The target is holo-[acyl-carrier-protein] synthase from Sorangium.

Target sequence: MILGIGIDVCGIGRMEEALARWGERFWERVLSEPERRSLAHRVDRATALAGRFAAKEAVVKAMAGAPGVSWHHLEVRGAPRMPPTMALHGPARALAERMGVQRVHLSITHDAGVAAAVAILEGDGESRSPTEEDEDGESRSSSEEDEDGESRSSLDEGKERS

Starting nanobody, numbered sequentially along its chain: EVQLVESGGGLVQAGGSLGLSCSASGLPVYFGINGWYRQAPGKQREFVARIDFFGSTNYADTVKGRFTISRDNAKNTVYLQMNSLKPEDTAVYYCSSESPGRGEYWGQGTLVTVSS

Every structure and binding outcome here is a computed prediction, and none comes from an experiment.

What happens when the binder's CDR1 takes a swap of phenylalanine 31 to tryptophan?

Result: The design is predicted to bind more tightly than the starting nanobody and becomes the template for further swaps. Phe31 lay against the target's Val60, Val69, Ser70, Trp71 and Leu74. Tryptophan keeps most of these, reaches Lys56 and Glu57, and hydrogen bonds to the Val69 backbone. Its larger ring and NH donor probably outweigh the loss of contact between framework Asn73 and target Gly68.

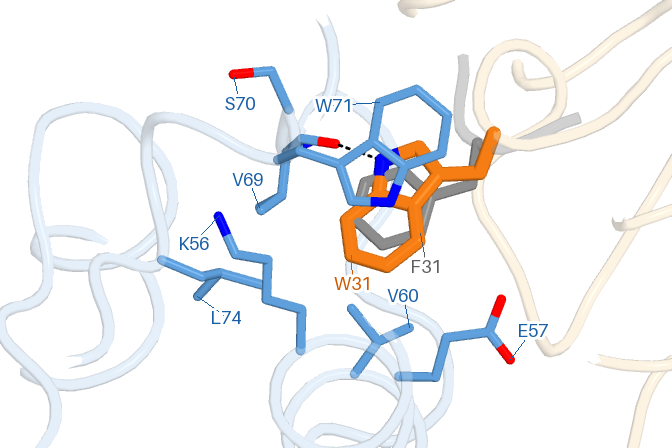
Phenylalanine 31 (old side chain, gray) to tryptophan (new, orange), with target residues including Lys56, Glu57, Val69 and Trp71 in blue. In every panel, a dashed line is a polar contact in that particular model; some don't hold up in repeat predictions, and the text doesn't count them.

How does glycine 101 to alanine, in CDR3, compare?

Result: Predicted binding is essentially unchanged, and the template stays. The added methyl settles against the target's Phe53, which glycine only grazed. Binder Ser99 loses its hydrogen bond to target Glu57 and other CDR3 contacts loosen, so gains and losses may cancel.

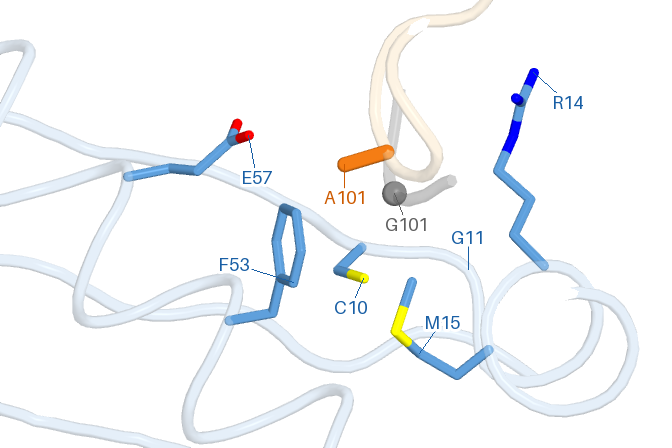
Glycine 101 to alanine, with target Met15, Phe53 and Glu57.

What about a bulkier swap, glycine 101 to leucine?

Result: This design is predicted to bind worse than the template. Leucine reaches target Cys10, Arg14, Met15 and Phe53, and its backbone hydrogen bonds to Arg14. However, binder Phe54 leaves target Trp22 and Phe26, and the Ser99 bond goes. Making room for leucine seems to cost contacts elsewhere.

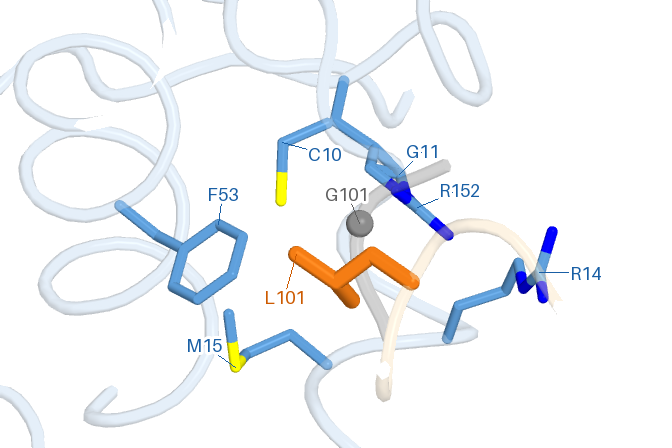
Glycine 101 to leucine, with target Cys10, Arg14, Met15 and Phe53.

What does tyrosine 30 to glycine do in CDR1?

Result: The nanobody is predicted to bind better, and this becomes the template. Tyr30 hydrogen bonded to the target's Val69 backbone, whereas glycine only brushes Trp71. Binder Asn73 regains its backbone bond with target Gly68, though Ser99 and Pro100 in CDR3 give up contacts. A small, flexible residue may let the loop settle more comfortably around Trp31.

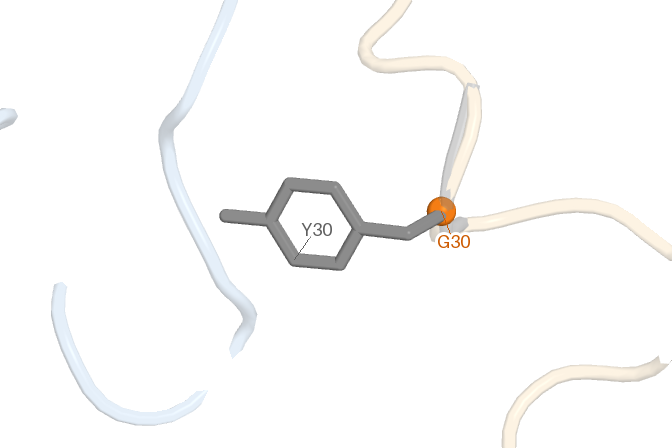
Tyrosine 30 to glycine, with the old binder overlaid on the new pose and no target residue near enough to draw.

How does glycine 103 to asparagine fare in CDR3?

Result: It is predicted to bind more weakly, so glycine stays. Gly103 lightly touched target Arg14, and asparagine finds no lasting partner. The contacts do not explain the drop, though the loop may need glycine's backbone freedom.

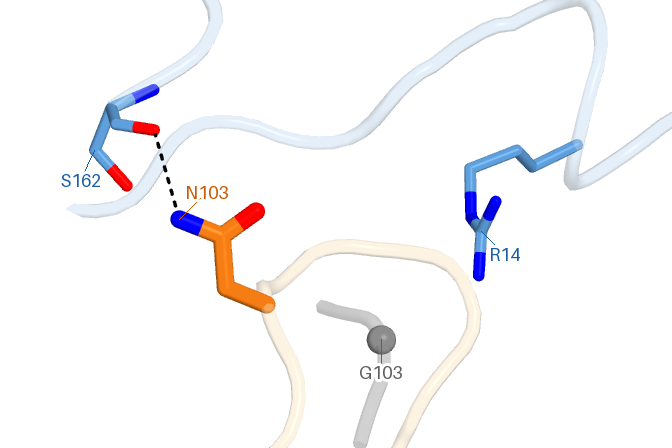
Glycine 103 to asparagine, with target Arg14 and Ser162.

What follows from serine 56 to aspartate in CDR2?

Result: Predicted to bind more tightly, this design becomes the template. Serine had no consistent partner, while aspartate forms a salt bridge with target Arg25, a likely source of the gain. The binder also repositions, adding a hydrogen bond from its Pro100 backbone to target Arg14 and contact between its Arg102 and target Lys61.

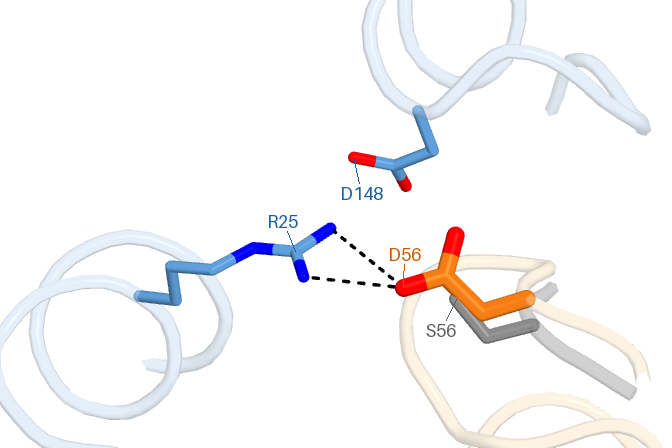
Serine 56 to aspartate, with target Arg25 and Asp148.

What is the effect of arginine 102 to histidine in CDR3?

Result: Predicted binding holds level, and the template keeps arginine. Arg102 rested against target Glu57 and Lys61 and formed a salt bridge with Glu57, while histidine only skims Arg14 and Glu57. Either that bridge adds little, or a new contact between binder Leu27 and Glu57 compensates.

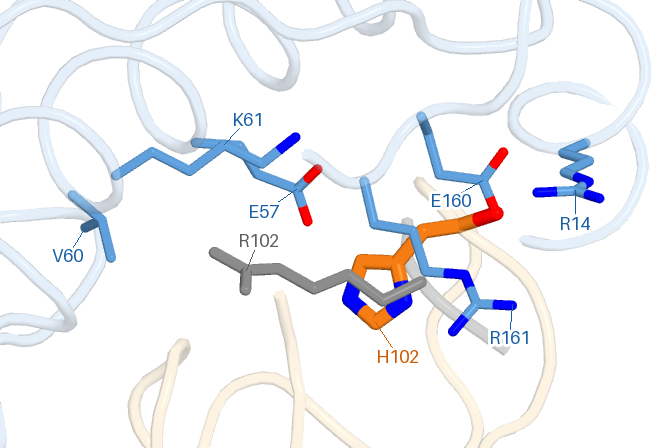
Arginine 102 to histidine, with target Arg14, Glu57 and Lys61.

And glycine 55 to histidine, in CDR2?

Result: The design is predicted to bind neither better nor worse and is set aside. Glycine had no regular contact, and histidine meets target Glu144. That residue lies in a highly charged, probably flexible tail, where a contact may be worth little.

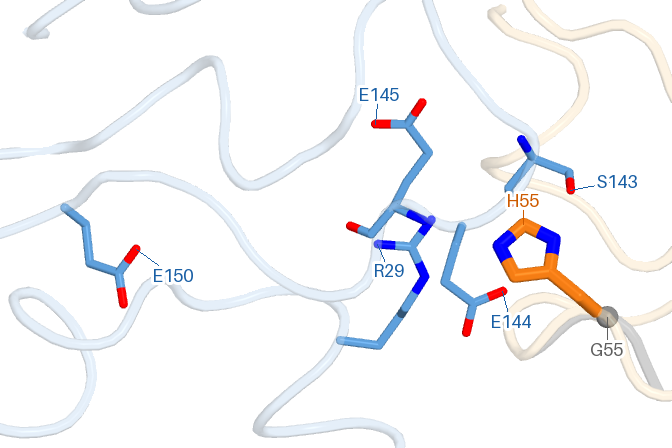
Glycine 55 to histidine, with target Arg29, Glu144 and Glu145.

What happens with phenylalanine 53 to histidine in the binder's CDR2?

Result: This design is predicted to bind far more weakly than the template. Like phenylalanine, histidine lies against target Trp22, Phe26 and Trp71 and keeps a backbone hydrogen bond to Arg29, although binder Arg102 leaves target Lys61. With contacts so similar, the likely explanation is that a smaller, polar ring suits this aromatic patch poorly.

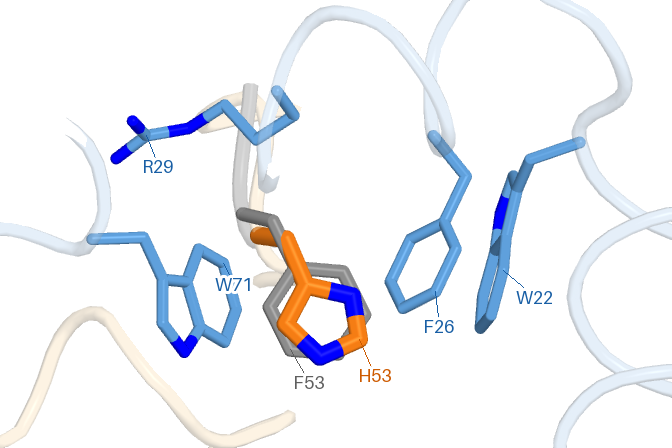
Phenylalanine 53 to histidine, with target Trp22, Phe26, Arg29 and Trp71.

How does the binder respond to phenylalanine 53 to proline?

Result: It is predicted to bind much worse. Proline keeps target Trp22 and the backbone bond to Arg29 but loses Phe26 and Trp71. A new hydrogen bond from binder Asp52 to Trp22 apparently cannot replace the missing aromatic surface.

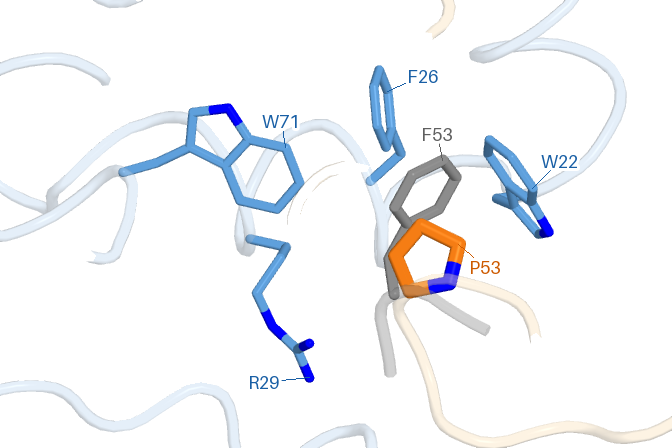
Phenylalanine 53 to proline, with target Trp22, Phe26, Arg29 and Trp71.

What about the neighboring swap, phenylalanine 54 to glycine?

Result: Far weaker binding is predicted, and the template stands. Phe54 nestled among target Trp22, Arg25, Phe26 and Arg29, whereas glycine scarcely reaches Arg25. Removing the ring probably uncovers the aromatic faces and arginine stems of this helical surface.

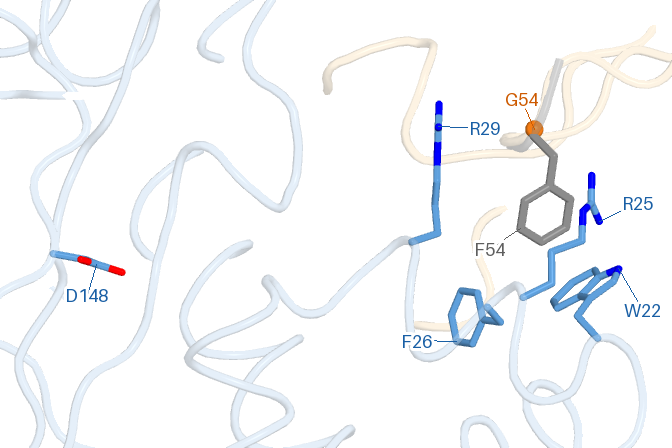
Phenylalanine 54 to glycine, with target Trp22, Arg25, Phe26 and Arg29.

What does phenylalanine 53 to tyrosine do for the binder?

Result: The design is predicted to bind worse, though the drop is smaller than with histidine or proline. Tyrosine retains phenylalanine's contacts, while the binder moves, gaining target Met15 and losing Lys61. The hydroxyl may be awkward to bury here, but the contacts alone do not settle it.

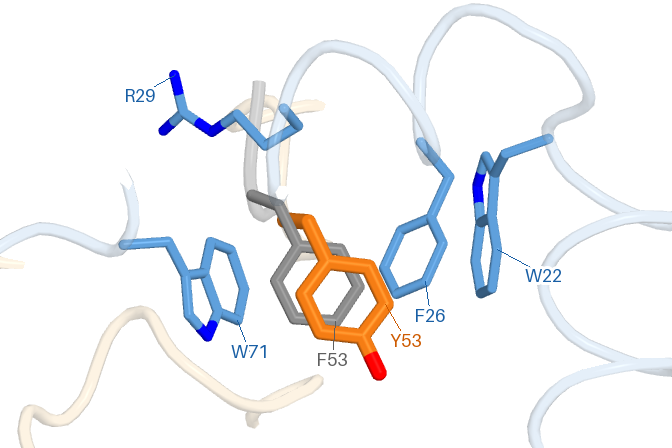
Phenylalanine 53 to tyrosine, with target Trp22, Phe26, Arg29 and Trp71.

How does glycine 101 to alanine behave on the current template?

Result: Again predicted binding hardly moves, and glycine is kept. Alanine trades glancing contacts with target Arg14, Phe53 and Glu57 for firmer contact with that same Phe53, apparently too small a gain to matter.

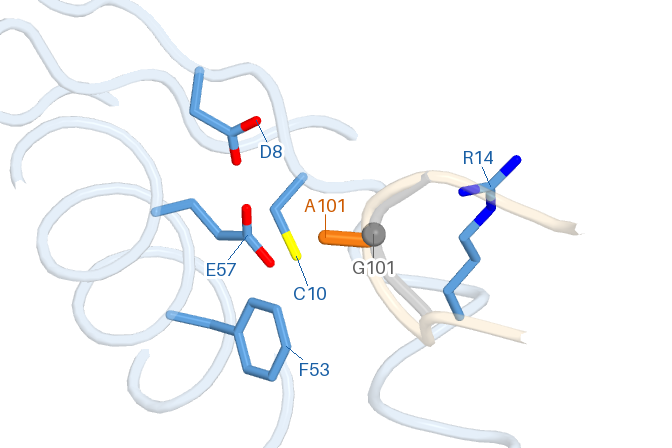
Glycine 101 to alanine, with target Arg14, Phe53 and Glu57.

What comes of phenylalanine 54 to alanine?

Result: The nanobody is predicted to bind much more weakly than the template. Like glycine, alanine only grazes target Arg25 and gives up Trp22, Phe26 and Arg29. Binder Phe53 and Pro100 pick up some of these contacts, but seemingly cannot stand in for the ring.

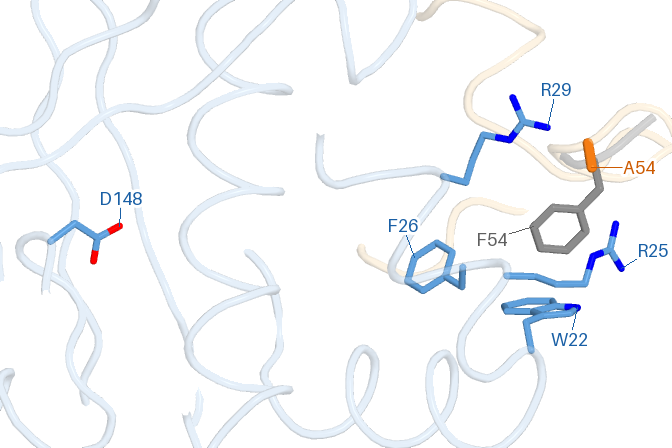
Phenylalanine 54 to alanine, with target Trp22, Arg25, Phe26 and Arg29.

How does isoleucine 51 to leucine, in CDR2, compare?

Result: It is predicted to bind about as well, so the template is retained. Neither side chain holds a contact with the target, which fits a neutral exchange between similar hydrophobic residues.

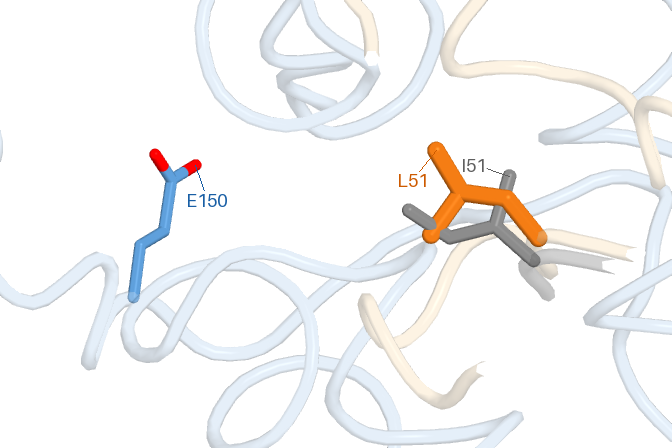
Isoleucine 51 to leucine, with target Glu150.

What happens with phenylalanine 54 to tyrosine?

Result: This design is predicted to bind far worse. Tyrosine stays against target Trp22, Arg25 and Arg29 and adds hydrogen bonds to the Arg25 and Phe26 backbones. Yet it loses close packing with Phe26, and CDR3 loses contacts with target Arg14 and Lys61. Accommodating the hydroxyl may pull the binder out of its better fit.

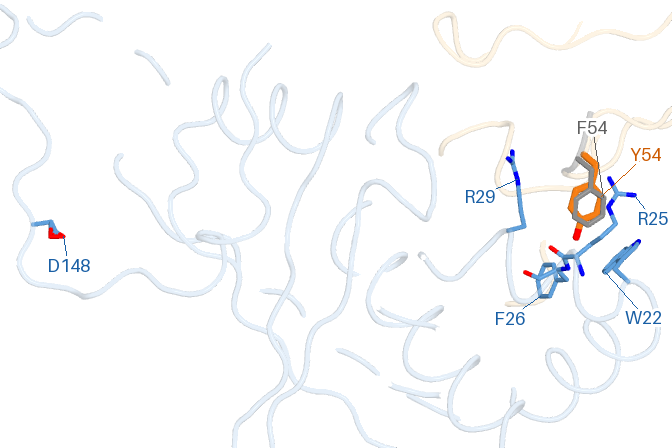
Phenylalanine 54 to tyrosine, with target Trp22, Arg25, Phe26 and Arg29.

The best design overall combines tyrosine 30 to glycine, phenylalanine 31 to tryptophan and serine 56 to aspartate. It is predicted to bind far more tightly than the starting nanobody, with a confidently modelled interface.

Final sequence: EVQLVESGGGLVQAGGSLGLSCSASGLPVGWGINGWYRQAPGKQREFVARIDFFGDTNYADTVKGRFTISRDNAKNTVYLQMNSLKPEDTAVYYCSSESPGRGEYWGQGTLVTVSS

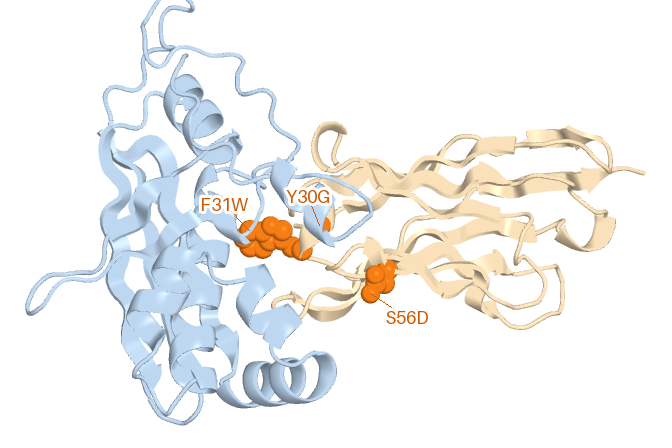
The whole final complex, with the target pale blue, the binder pale orange and side chains that differ from the start as orange spheres.

Against this target, the predictions favor phenylalanines at binder positions 53 and 54, covering the target's aromatic patch around Trp22 and Phe26. They also favor tryptophan at 31 against target Val60, Trp71 and Leu74, glycine beside it at 30, and a negative charge at 56 facing target Arg25. In CDR3, Pro100 rests on target Phe26 and Phe53, position 101 accepts glycine or alanine, and 102 accepts arginine or histidine. The predictions argue against leucine at 101, asparagine at 103 and, above all, smaller or more polar side chains at binder positions 53 and 54, even when they bring extra hydrogen bonds.